# Minibinder mutations against a DUF45 domain-containing protein

The target is a DUF45 domain-containing protein from Actinomycetota.

Target sequence: MASSEALRVYAAEDALENSSPTRALSMNDARAWITTIAENEDLDPPALVRHKMSSDLLGLAFSDEWCIAVRKAKPTQLLLLHELAHLACANKGHGAEFQRQLVEYVRKYVSITHAAELAQLLK

Starting minibinder: MEELEEKLRDLKADFRKLLESGGKDSKKIHKIIKKAESIIEEIENMPDDSEEKKKIKRKWERFLSEVMTFIIEKHQRQ

A model of the two together, with the target as the first chain:
Amino acid sequence: MASSEALRVYAAEDALENSSPTRALSMNDARAWITTIAENEDLDPPALVRHKMSSDLLGLAFSDEWCIAVRKAKPTQLLLLHELAHLACANKGHGAEFQRQLVEYVRKYVSITHAAELAQLLK
Amino acid sequence: MEELEEKLRDLKADFRKLLESGGKDSKKIHKIIKKAESIIEEIENMPDDSEEKKKIKRKWERFLSEVMTFIIEKHQRQ
């Protein structure tokens, strides 16, 4: 069962994507975009792979293998940043550190408006 | 196409050796994933659209899927 913090993050992300959708990127564009972001953030670029997973999941981050897996052929920018934030944080939780990192990535790499909306939704 | 088949055989052998030693070297798994990812992209960018291109791409994609299945199952056990 997901933690209350995880459920709050998922609900905020769903609300954001419903009101102000982020771009859906092809796997090639997603890899290029994530590589650019990782380098700008002084992170090794993770591998990004499309793979089957449980229907209630859209993505997974594997810190040990430094890899992101996504279920759909065209992951959204928000999903990609969500998984990258997990890699950037030292743990897989959805607490304050993760939330700050996610909002900052959305601000830098999507828009100030999206980030403000996400921050409000997370309250 | 023969070069891509040879590279696939070599990378499969690397993965098999890693599994025989317990599958714990996550950095080597990362390198295998990145190599397969790069080769699949290289194949996709080839200008021809032959059945040979499609067959070799499917072989590489199946291999990458096998590696990803391994790390997902490994993660679930932790």

Every structure and every effect on binding described here is a computational judgement of a modelled interface, not a measurement.

## S26T and L64E

In the starting binder, which is the first working design, S26 rests against target D64 and E65 and hydrogen-bonds to E65, while L64 lies against target V49. Swapped in together, S26T and L64E are predicted to impair binding severely. The variant cannot be placed reliably on the target, so its contacts offer no explanation. A charge beside the hydrophobic V49 is a plausible cause, but either mutation could be responsible. Neither is kept.

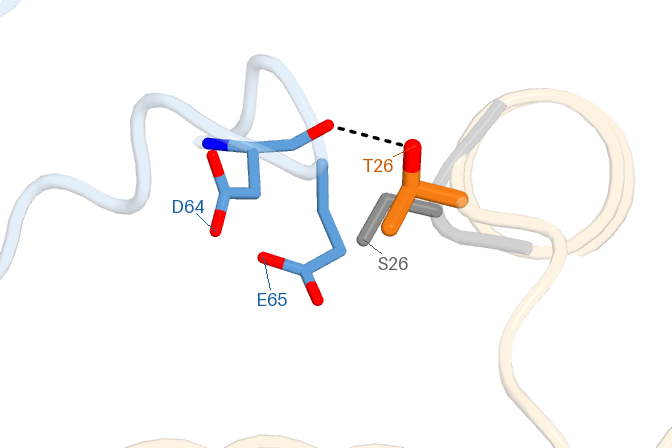
Binder S26T beside target D64 and E65, with the old side chain in gray, the new one in orange and target residues in blue. Dashes in these pictures mark polar contacts in a single prediction; some don't hold up in repeat predictions, and the text doesn't count them.

## S65G

S65, on the binder's third helix, only grazes target H51. S65G is likely a wash for predicted binding. Glycine makes similarly marginal contact with H51, which suggests that the serine side chain contributes little. The working design keeps S65.

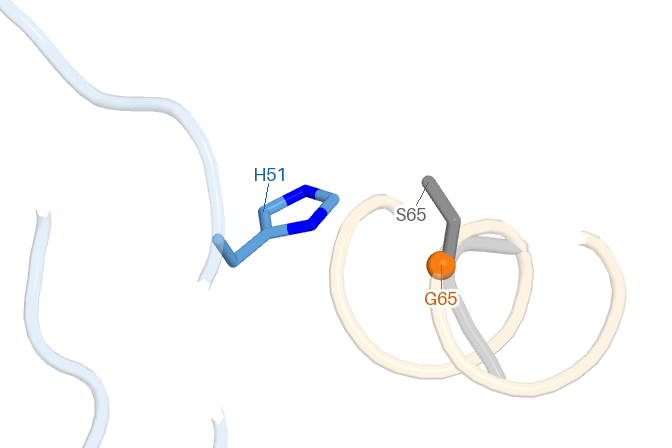
Binder S65G beside target H51.

## I72V and K74E

On the third helix, binder I72 sits against target H51, L60 and F62, and binder K74 forms a salt bridge with target E65. With I72V and K74E installed, the design is expected to prove an inferior binder. The shorter valine reaches only F62, and the glutamate finds no lasting partner. Reduced packing and the lost charge pairing could each contribute, and both mutations are dropped.

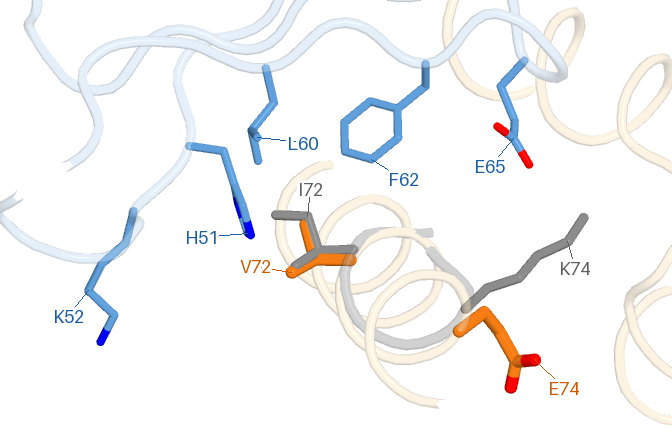
Binder I72V and K74E with target H51, K52, L60, F62 and E65.

## H30A and I71S

H30, on the binder's second helix, lies against target E65 and W66 and hydrogen-bonds to their backbone. Binder I71 contacts target F62 and E65. The computed verdict on H30A with I71S is a large regression from the working design.

Alanine still touches E65 but loses the hydrogen bonds and W66, and serine only brushes F62 and E65. Binder S26 also lets go of E65, while binder I33 shifts from target A47 to E65. Trimming both side chains seems to unsettle this region, though their shares cannot be separated. Neither is retained.

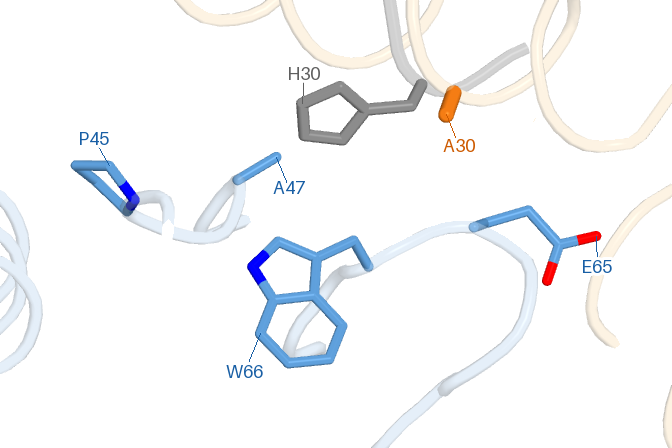
Binder H30A with target P45, A47, E65 and W66.

## T69D

Binder T69, on the third helix, hydrogen-bonds to target H51. Provided T69D is present, the binder's hold on the target is predicted to tighten. Aspartate preserves the hydrogen bond and adds a salt bridge with target K52. The gain probably arises because a carboxylate can both accept a hydrogen bond and pair with the neighbouring positive charge. T69D joins the working design.

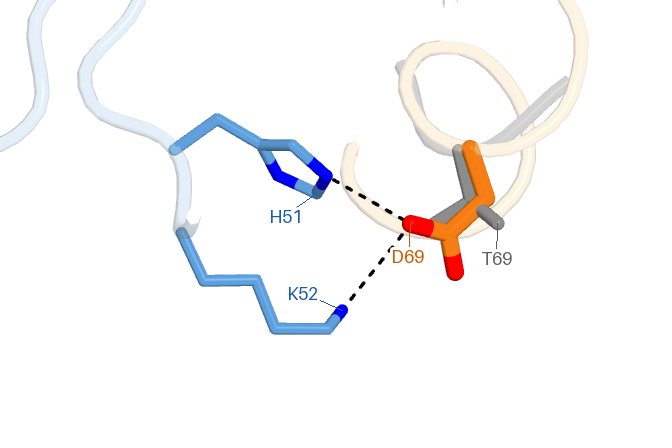
Binder T69D with target H51 and K52.

## E37D and K74P

Binder E37, on the second helix, contacts target R31 and V49 and forms a salt bridge with R31. Binder K74 pairs with target E65. The variant carrying E37D and K74P is expected to bind far less avidly than the working design.

Aspartate keeps the R31 salt bridge but loses the packing, proline makes no stable target contact, and binder I33 comes away from target A47. Proline may well distort the third helix, since it lacks a backbone amide hydrogen, but its effect is not isolated. Both mutations are set aside.

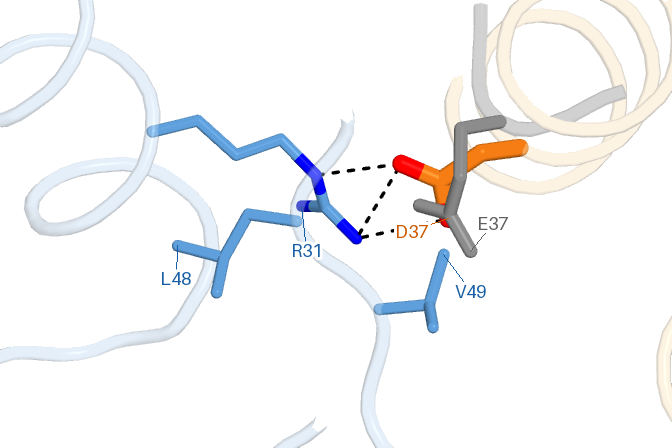
Binder E37D with target R31, L48 and V49.

## M68P and I72F

Binder M68 nestles among target V49, H51 and C67, and binder I72 now touches target H51 and F62. Introduced into the working design, M68P and I72F sharply weaken predicted binding.

Phenylalanine spreads across target H51, M53, L60, F62 and A69, whereas proline retains V49 and H51 but loses C67. Target V49 also loses binder L64 and picks up binder I33. A proline within the helix may outweigh any benefit of the broader aromatic contact, or the ring may itself crowd the site. Neither mutation goes forward.

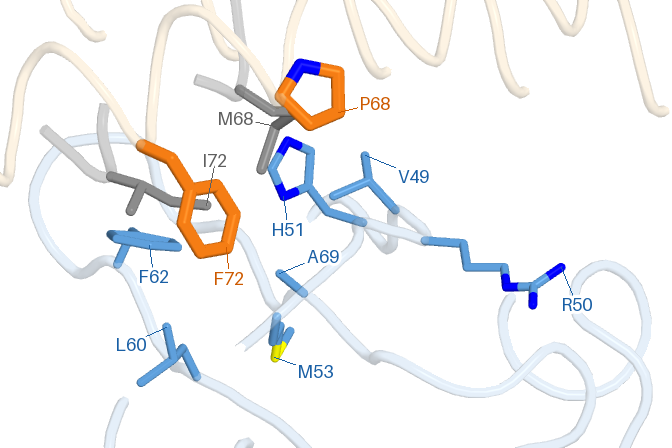
Binder I72F and M68P with target V49, R50, H51, M53, L60, F62 and A69.

## I71K

Binder I71 leans on target F62 and E65 from the third helix. I71K is likely a major setback for modelled binding. No dependable bound arrangement emerges, so the reason is uncertain. Lysine could in principle pair with E65, but the result suggests that nonpolar packing beside the F62 ring matters more. I71 stays.

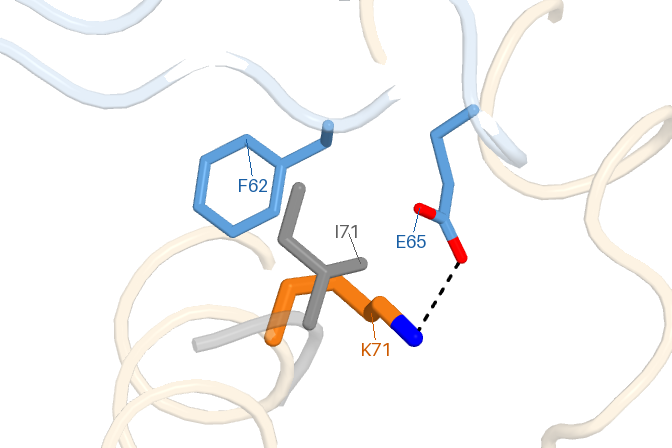
Binder I71K with target F62 and E65.

## K74N

Binder K74 offers its positive charge to target E65. With K74N in place, the design is predicted to be a poorer binder. Asparagine, shorter and neutral, makes no persistent contact with the target. This single mutation points to the salt bridge as useful, consistent with the glutamate and proline variants that also lack it. The working design retains K74.

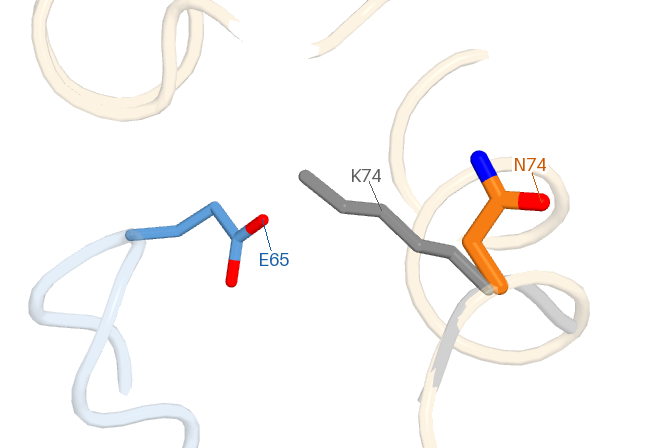
Binder K74N beside target E65.

## M68Q

Binder M68 reaches from the third helix to target V49, H51 and C67. For M68Q, the prediction is a steep regression from the working design. Glutamine still meets V49 and H51 but no longer C67. The two side chains are similar in length, so the likely problem is a polar amide in a largely nonpolar site, where it would shed water with little compensation. M68 remains.

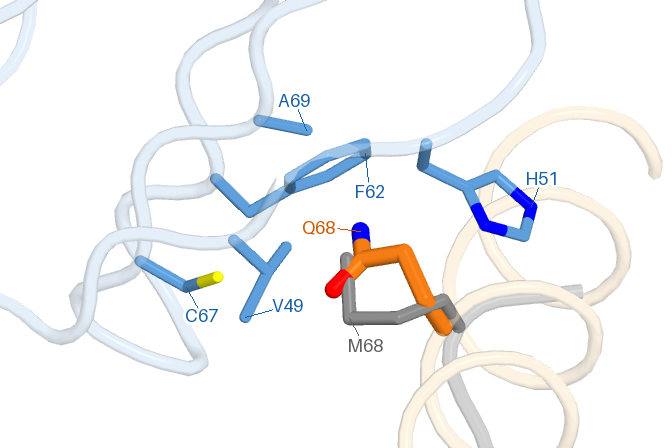
Binder M68Q with target V49, H51, F62, C67 and A69.

## S26R

Binder S26 sits against the target loop residues D64 and E65, with a hydrogen bond to E65. Once S26R is present, the binder's hold is expected to loosen greatly. Arginine contacts D64 and forms a salt bridge with it, but gives up E65. Its bulk may be hard to accommodate so close to the loop, even with a complementary charge. The mutation is discarded.

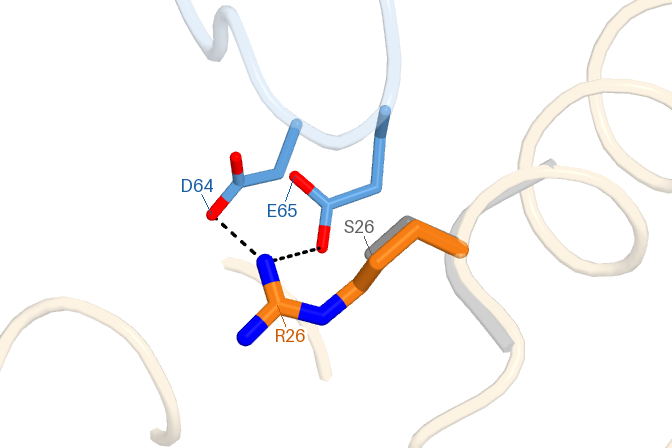
Binder S26R with target D64 and E65.

## I71V

Binder I71 presents a branched, nonpolar side chain to target F62 and E65. The I71V variant is predicted to bind about as well as the working design. Valine maintains contact with both residues. Set beside the lysine and serine variants, this suggests that hydrophobic character counts for more than isoleucine's extra carbon. The working design is unchanged.

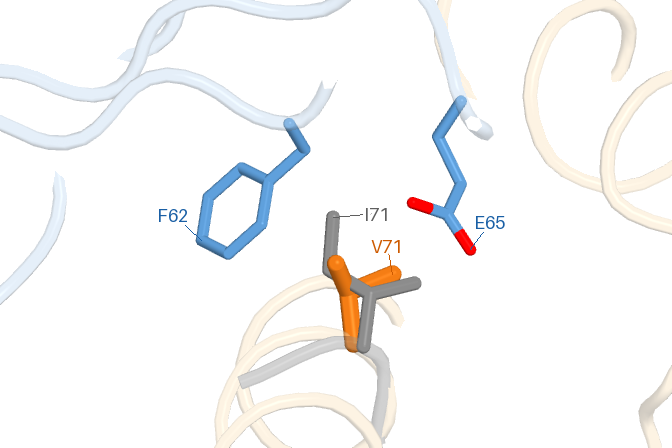
Binder I71V with target F62 and E65.

## L64F

Binder L64, on the third helix, meets V49 on a target strand. Swapped into the working design, L64F is computed to impair binding heavily. Phenylalanine still touches V49, so the contacts do not explain the loss. One possibility is that the larger, rigid ring fits poorly where leucine sits. L64 is retained.

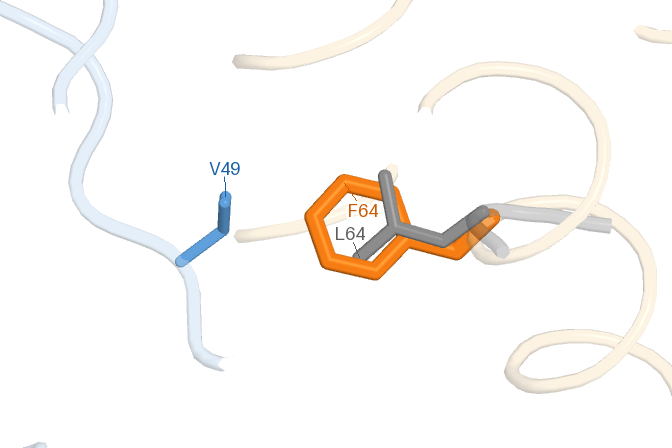
Binder L64F beside target V49.

## E37I

Binder E37 lies against target R31 and V49 and pairs with the charge of R31. E37I is likely an improvement in predicted binding. Isoleucine touches both residues, and binder E41, a helical turn away, takes over the salt bridge with R31. Binder I72 meanwhile loses contact with target H51.

A nonpolar side chain probably suits V49 and the aliphatic stem of R31 better, while the neighbouring glutamate keeps the charge satisfied. E37I joins T69D in the working design.

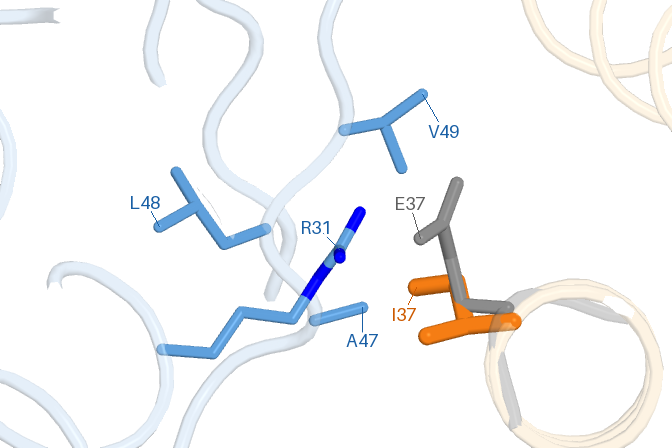
Binder E37I with target R31, A47, L48 and V49.

## M68S

In the updated working design, binder M68 still contacts target V49, H51 and C67. With M68S installed, the design is expected to be a weaker binder. Serine touches only H51. Binder I72 regains H51, but binder I37 loses V49 and binder E41 loses its salt bridge with target R31. As with glutamine, a polar residue seems unable to replace methionine's packing, and the effects here extend to the second helix. M68S is not kept.

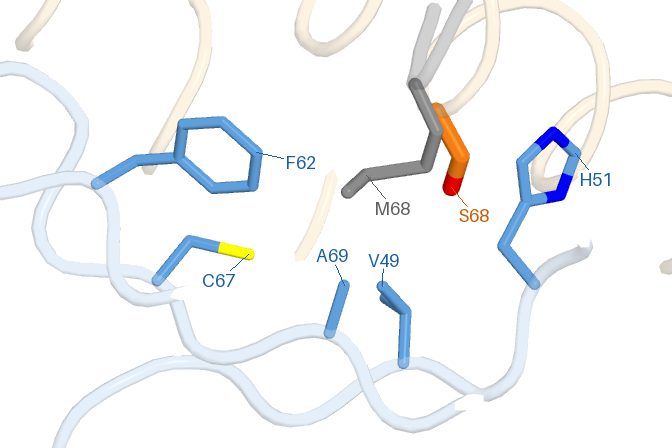
Binder M68S with target V49, H51, F62, C67 and A69.

## I33L

Binder I33, on the second helix, rests on target A47. The computed verdict on I33L is essentially no change from the working design. Leucine keeps A47 and reaches target C67, and binder I37 also picks up A47, while binder M68 loses C67. The packing appears to be redistributed without a net benefit. I33 stays.

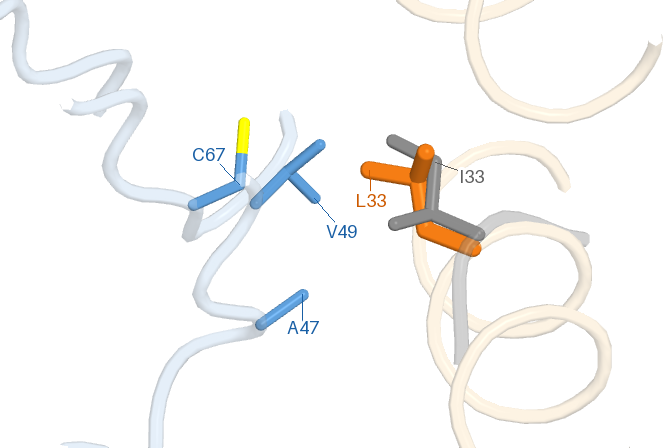
Binder I33L with target A47, V49 and C67.

## S26G and K34M

On the second helix, binder S26 contacts target D64 and E65 and hydrogen-bonds to E65. Binder K34 lies against target A47 and hydrogen-bonds to the backbone of target P45. Provided S26G and K34M are both present, the binder's hold is predicted to tighten.

Glycine only skims D64 and E65, methionine keeps the A47 contact, and both hydrogen bonds disappear. The contacts do not account for the gain. Glycine may leave the loop more room, or methionine may suit A47 better than a charged lysine, but neither is tested alone. Both are carried forward.

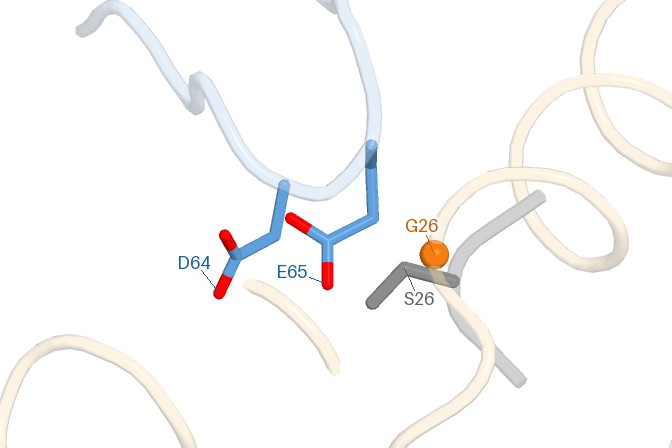
Binder S26G with target D64 and E65.

## S26G, K34M, E37I and T69D together

The best design overall carries these four mutations. It is predicted to bind far better than the starting minibinder, and its interface is modelled with confidence.

Final sequence: MEELEEKLRDLKADFRKLLESGGKDGKKIHKIIMKAISIIEEIENMPDDSEEKKKIKRKWERFLSEVMDFIIEKHQRQ

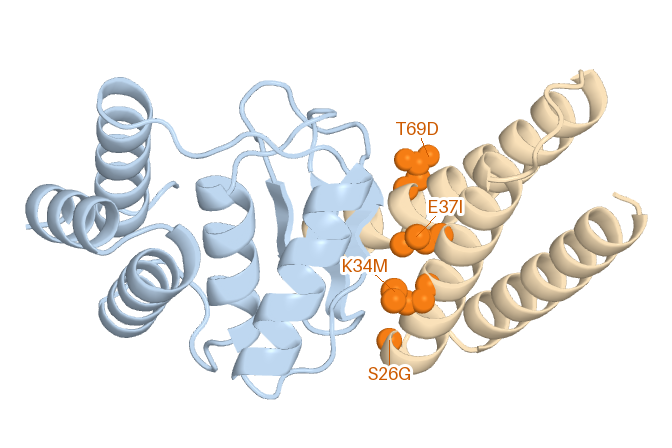
The whole final complex, with the target in pale blue, the binder in pale orange and side chains that differ from the start as orange spheres.

## What this target wants from a binder

The predictions favor a binder whose second and third helices lay nonpolar side chains across the target's strand residues A47, V49, L60, F62 and C67. Binder position 68 prefers methionine to glutamine or serine, and 64 prefers leucine to phenylalanine. Position 71 accepts isoleucine or valine, 33 accepts isoleucine or leucine, and 37 does better with isoleucine than with glutamate. Binder I72 covers target H51, L60 and F62, though its replacements are tested only in pairs.

Around this patch, the favored design pairs binder D69 with target H51 and K52, binder K74 with target E65, and binder E41 with target R31. Single mutations support an acid at 69 and lysine at 74, while the role of E41 rests on modelled contacts. Binder H30 hydrogen-bonds to the backbone of target E65 and W66, and binder H75 contacts target F62, D64 and E65, but neither histidine is tested alone. Glycine at 26 and methionine at 34 are favored as a pair.

The predictions argue against arginine at binder position 26, lysine at 71, polar residues at 68 and removing the positive charge at 74. Glutamate at 64 and proline in the third helix also look unwise, although both appear only in double mutants. A new salt bridge or a wider contact surface does not reliably improve predicted binding, and seems most useful when the surrounding packing is preserved.